Side-chain choices for a nanobody against a Vibrio ABM domain protein

A largely helical patch on an ABM domain-containing protein from Vibrio poses a mixed chemical problem: nonpolar side chains lie among amides, acids and exposed backbone. A binder has to cover the former while offering partners to any polar groups it takes out of water. All structures and outcomes here are computed predictions, and none comes from an assay.

Target sequence: METVIETVQFRLTAGTTEQDAIAAAKQSQTFVKNLPGFLYRSLSHEATDDVWTDIIYWRSMDDAKQAGKQIKQAIEFQPLLSMIDCESFELKHHNLKMCSELEK

Starting nanobody: QVQLVESGGGLVQAGGSLRLSCAASGFTGTTQVMAWYRQAPGKQRELVAAIYSNGRLDYADFVKGRFTISRGNAKNTVYLQMNSLSVEDTAVYYCATVLRNARGTYPTYWGQGTQVTVSS

The predicted pose of the binder on its target:
């Protein structure tokens, strides 16, 4: 099985603050952390184009796809989903080819 | 206190229709998300439909084409029009709402549920 990196990019809906998005992402993590195959997640913001990037590492493509189905149903994800400007939304899956280890 | 009041459930023959209603109260402003979930005996609660504050709609795959979620003229009221019902739709239907509180968190509130029973 090859590790998959899911990248989701979006802008926030009008009137949504950075703190709103961070809080909603933290709430969604209470669900994501228990999904089969979950490895790592980060949410970042690029200030020039005002784009948010949600990156999630999954053990396999099957895990990523099954997680996507469950995420759409999860009430814990509804706040974050409500903040996404749908016209800006992009989702991609990448096959991991190299990853450094974290130093302890 | 936040309250969700559901109505419109009942017994209906297969092929029939029902309209569920949910009114949320006890807070100021508008809801971030209003949604319908259902739970049949022995099954997990599952999303049926959601409507977001910006008007975007989401439907579960099993629902597409038969059910319609909409907002009413009154603030914080949501409907679920259910057509072409089958016995597989028998469940308790719950209204759920996600609000933004003053602390910048997004608590979820649930109604008590309304029973929908579809007979063959």

Residues are numbered sequentially along each chain, not by an antibody scheme. Each mutant carries one replacement in the binder and is compared with the baseline, the best design so far.

Evaluate R100H: better binder, worse binder, or equivalent?

Prediction: About equivalent, so the baseline stays. In the binder's CDR3 loop, R100 forms a salt bridge with target D20, which the shorter, mostly neutral histidine hardly reaches. Binder Y106 gains contact with target A23. Either this compensates, or the salt bridge contributes little.

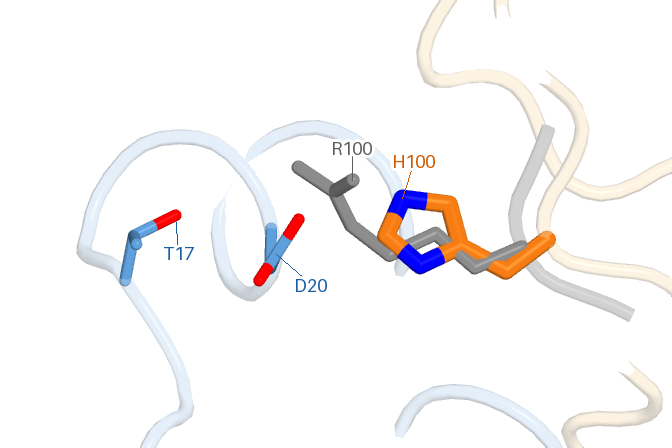
R100H near target T17 and D20, with the old side chain gray, the new one orange and target residues blue. These views use one predicted model apiece and draw its polar contacts as dashes; only those that persist from model to model count as bonds in the text.

Is there any binding benefit from V98L?

Prediction: None. It is a severe liability. V98 in CDR3 rests against target I75 and P79, whereas the leucine mutant cannot be placed reliably on the target. Both side chains are nonpolar, so the difficulty is probably size or shape.

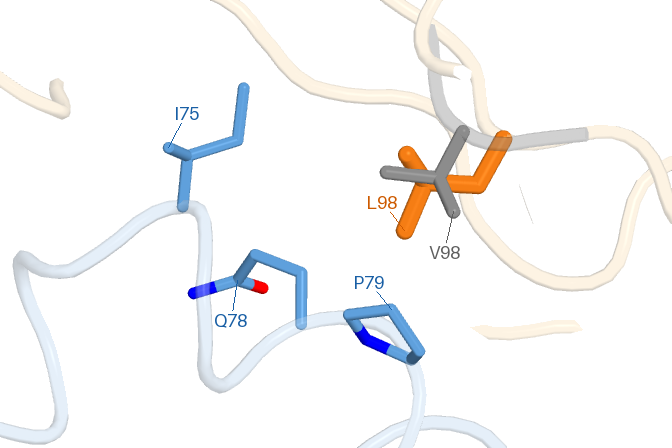
V98L with target I75, Q78 and P79.

In the computational model, does Q32K tighten or loosen the complex?

Prediction: It loosens the complex greatly. Q32 in CDR1 touches target S82 and hydrogen-bonds to it. Lysine yields no dependable bound arrangement, so there are no new contacts to inspect. A long, charged side chain may be hard to accommodate in place of a neutral amide.

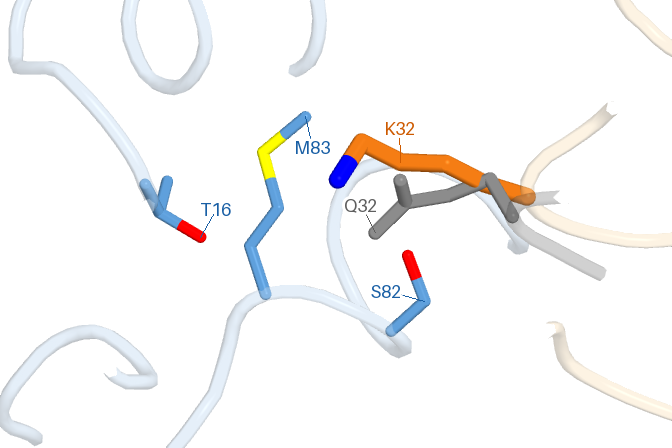
Q32K with target T16, S82 and M83.

Does the Y106L mutant still hold onto the target as well as before?

Prediction: Yes, and even better, making it the new baseline. Y106 in CDR3 hydrogen-bonds to target D20 and lies against D20, P79 and M83. Leucine keeps the contact with target P79 and settles against A23, A24 and Q27. Its branched hydrocarbon plausibly suits this alanine-lined surface, enough to outweigh losses that include the hydrogen bond from binder Q32 to target S82.

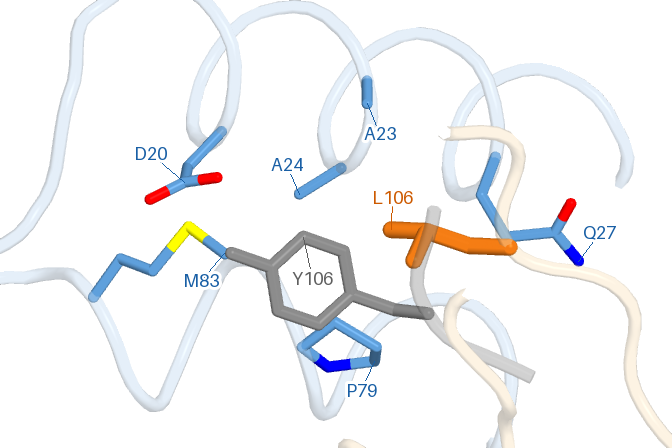
Y106L among target D20, A23, A24, Q27, P79 and M83.

Does T108S improve complementarity at the interface?

Prediction: Yes, modelled binding improves, and the replacement is kept. T108 in CDR3 contacts target I75 and E76, while serine contacts only I75. Removing a methyl group but keeping the hydroxyl may ease crowding beside the acidic side chain.

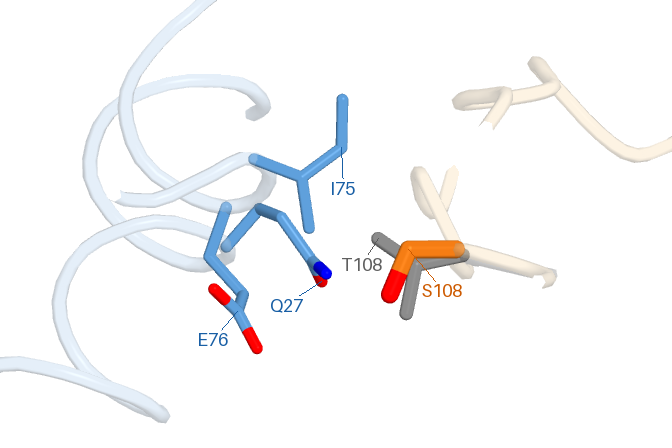
T108S beside target Q27, I75 and E76.

Is this binder improved by L106V?

Prediction: It appears not; computed binding worsens sharply. Binder L106 covers target A23, A24, Q27 and P79, but valine only grazes Q27 and T30. Although binder S108 gains a hydrogen bond to target E76, binder N54 and R56 lose bonds to the target backbone. Valine seems too short to fill the site, and leucine stays.

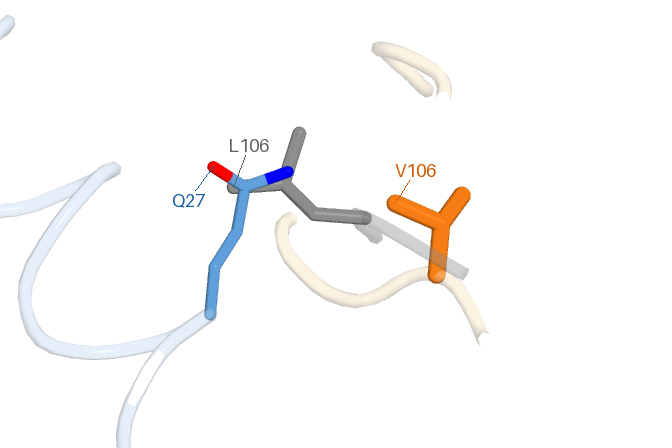
L106V near target Q27, with the old binder superimposed on the new pose.

Evaluate D58N: is the binder better, worse, or equivalent?

Prediction: Better, and D58N joins the baseline. This CDR2 position only brushes target Q78 with either side chain, so the contacts do not explain the gain. Asparagine removes a negative charge with little change in shape, which could lower the cost of partial burial.

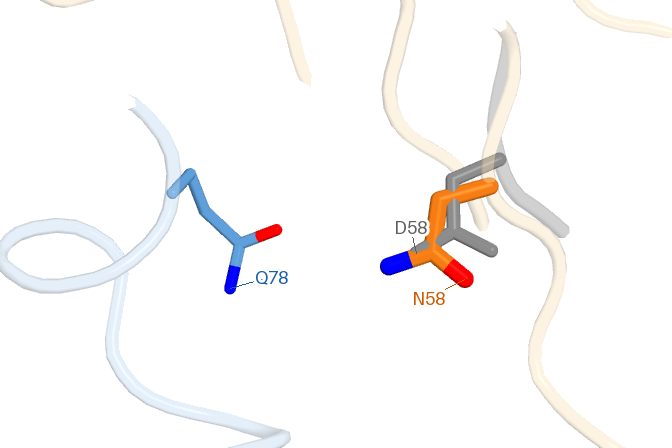
D58N next to target Q78.

Does N54S bring any binding benefit?

Prediction: None. It is a liability. N54 in CDR2 hydrogen-bonds to the backbone of target S82, whereas serine, presumably too short, makes no lasting contact. Binder R56 also loses its bond to that backbone, and a regained bond from binder Q32 to target S82 apparently cannot make up the difference.

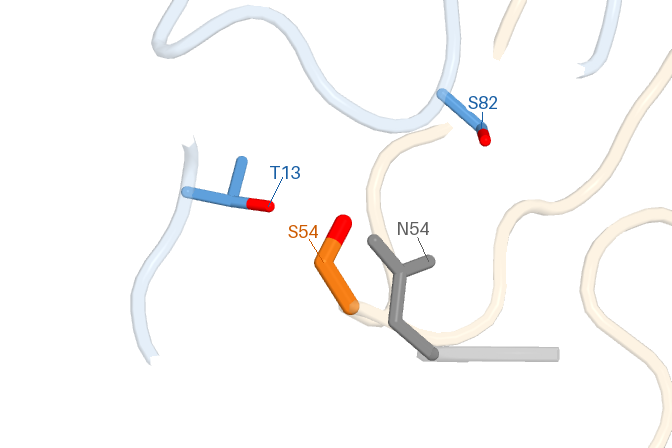
N54S with target T13 and S82.

Does Y52N tighten or loosen the modelled complex?

Prediction: It loosens the complex greatly. Y52 in CDR2 lies against target Q78 and S82 and hydrogen-bonds to Q78. Asparagine retains only the S82 contact. Binder N58 picks up a bond to target Q78, but binder N54 loses its backbone bond. A small amide seems a poor substitute for the ring's reach and surface.

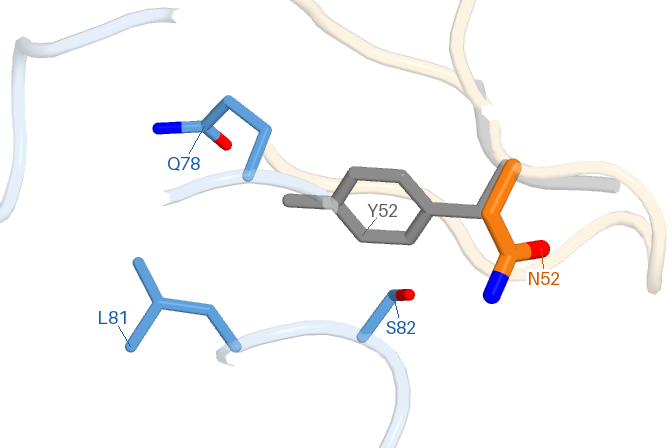
Y52N with target Q78, L81 and S82.

Does the V98F mutant hold onto the target as well as the baseline does?

Prediction: No, it holds on far less well. Phenylalanine keeps valine's contacts with target I75 and P79 and adds Q27. However, binder framework residues Y37 and L47 lose interactions with target Q73, and binder V33 leaves target P79. The bulky ring probably shifts the nanobody at the expense of its other contacts.

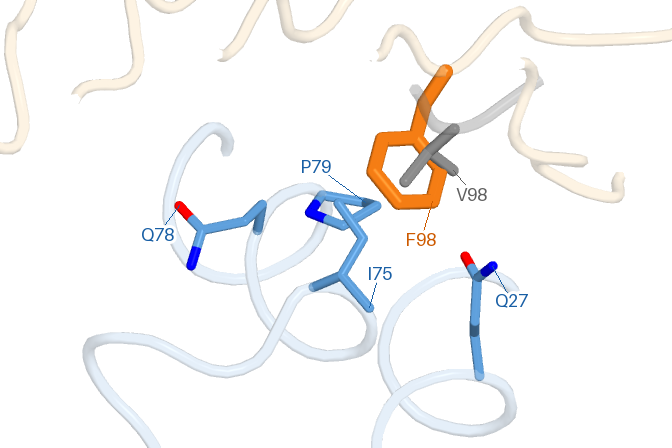
V98F among target Q27, I75, Q78 and P79.

Does V98Y improve the fit at the interface?

Prediction: No, expected binding is much worse. Like valine, tyrosine touches target I75 and P79, but binder V33, Y37 and L47 suffer the same losses as with phenylalanine. Together, the leucine, phenylalanine and tyrosine results suggest a space with little room for anything larger than valine.

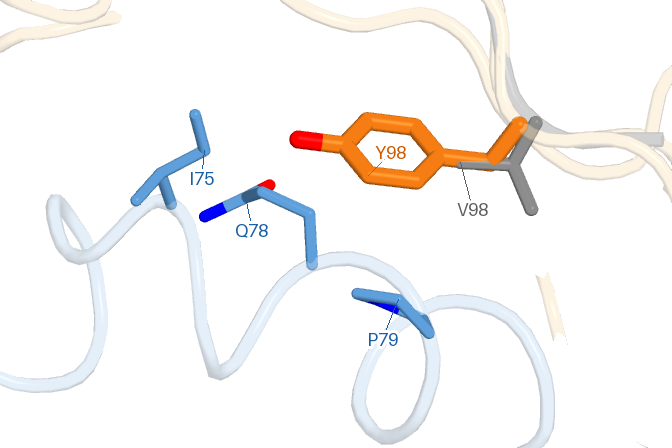
V98Y near target I75, Q78 and P79, with the old binder superimposed on the new pose.

Is the nanobody improved by Y52R?

Prediction: It appears not; modelled binding falls steeply. Tyrosine's contacts with target Q78 and S82 give way to a complex too uncertain to interpret. Arginine has ample reach, but a flexible, charged chain probably cannot reproduce the fit of a rigid, neutral ring.

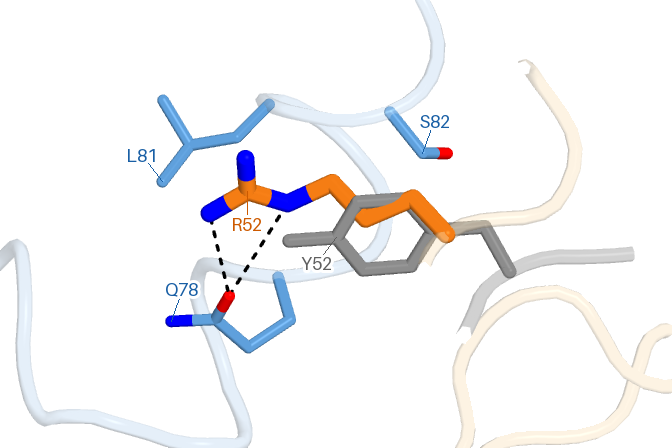
Y52R with target Q78, L81 and S82.

Evaluate P107N: better binder, worse binder, or equivalent?

Prediction: Better binder, and the replacement is carried forward. At this CDR3 position, proline and asparagine both merely skim target Q27, and the backbone of binder L106 loses a hydrogen bond to that residue. The contacts leave the gain unexplained, though removing proline's constraint may let the loop settle more comfortably.

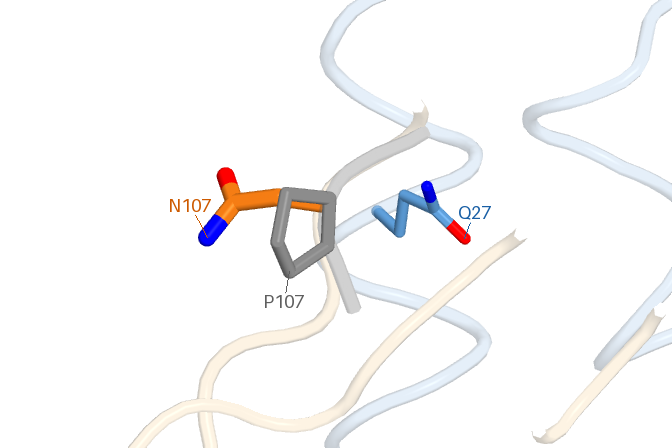
P107N beside target Q27.

Is there any binding benefit from Y52L?

Prediction: None; computed binding weakens. Leucine still touches target S82 but gives up tyrosine's packing and hydrogen bond with target Q78. Binder R56 trades a backbone bond at target I84 for one at L81. The setback is milder than with asparagine or arginine, suggesting that nonpolar bulk does part of tyrosine's job.

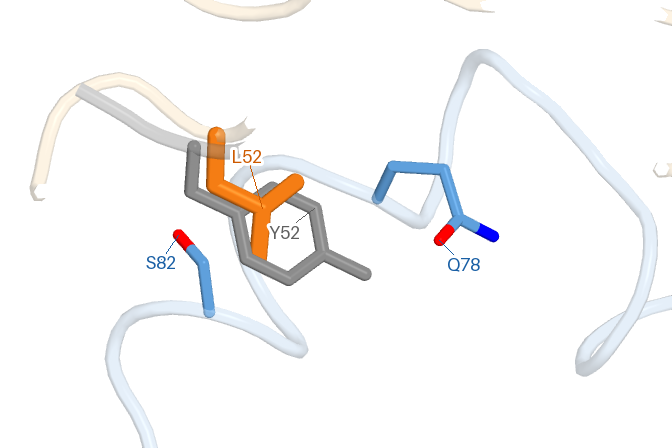
Y52L with target Q78 and S82.

In the model, does L106F tighten or loosen the complex?

Prediction: It loosens the complex. Phenylalanine covers target A23, A24, Q27 and P79, as leucine does, and also reaches M83. Yet binder N54 and R56 lose their bonds to the backbone of target S82, and binder Y52 loses packing against target Q78. Making room for the ring may pull CDR2 out of position.

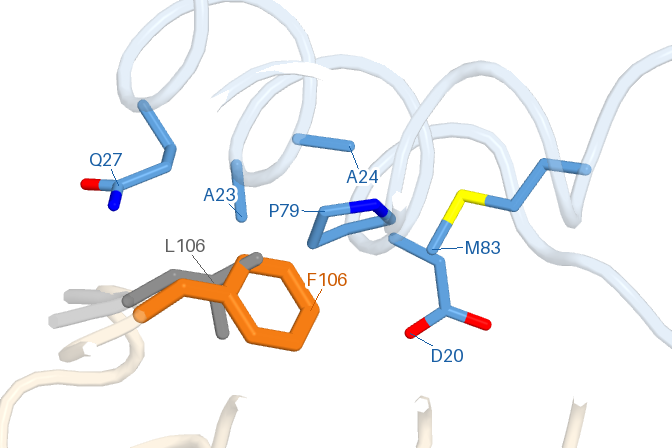
L106F among target D20, A23, A24, Q27, P79 and M83.

Does V33T improve complementarity with the target?

Prediction: No, expected binding is about unchanged, and valine stays. V33 in CDR1 contacts target Q78 and P79, while the similarly shaped threonine keeps only Q78. Binder Q32 gains contact with target P79 and a hydrogen bond to S82, which may balance the loss.

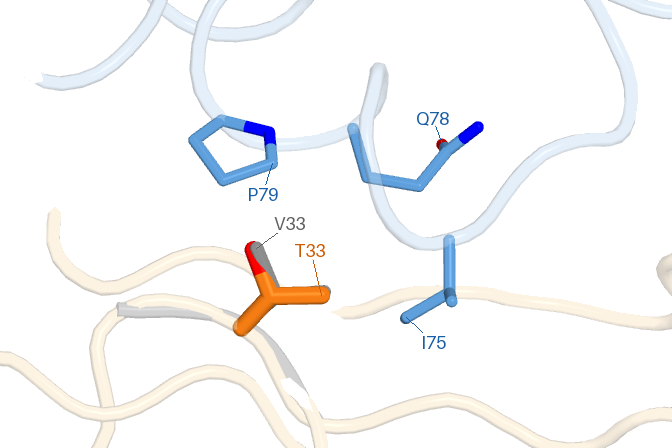
V33T near target I75, Q78 and P79.

The best design overall combines D58N, Y106L, P107N and T108S. It is predicted to bind far better than the starting nanobody, through a confidently modelled interface.

Final sequence: QVQLVESGGGLVQAGGSLRLSCAASGFTGTTQVMAWYRQAPGKQRELVAAIYSNGRLNYADFVKGRFTISRGNAKNTVYLQMNSLSVEDTAVYYCATVLRNARGTLNSYWGQGTQVTVSS

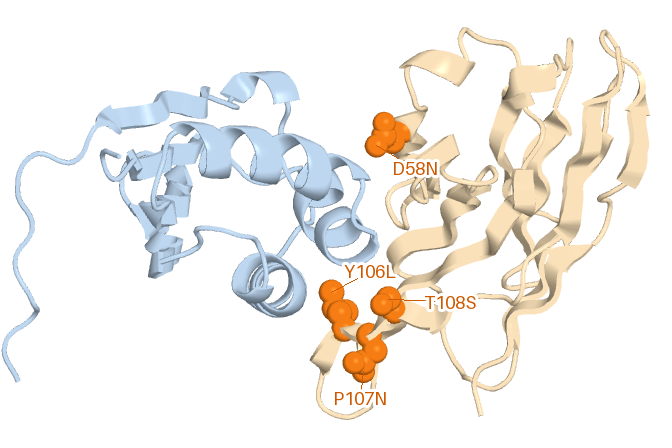
The final complex, with the target pale blue, the binder pale orange and the side chains changed from the start as orange spheres.

The predictions favor a binder that covers target I75 and P79 without crowding them. Compact, nonpolar V98 touches both, while binder Y37, A96, S108 and W110 surround target I75, with serine preferred to threonine at 108. Against target A23, A24 and Q27, binder position 106 does best with leucine, ahead of shorter valine and the aromatic rings tried.

Around this core, the favored binder supplies well-placed polar groups: its Y52 offers a ring and hydroxyl to target Q78, its N54 and R56 bond to the target backbone around S82, and its Y37 and L47 engage target Q73. Asparagine is preferred at binder positions 58 and 107, while 33 tolerates threonine and 100 tolerates histidine. The predictions argue against enlarging binder V98, replacing Y52, shortening N54 or putting lysine at 32, and against adding local contacts at the cost of hydrogen bonds elsewhere.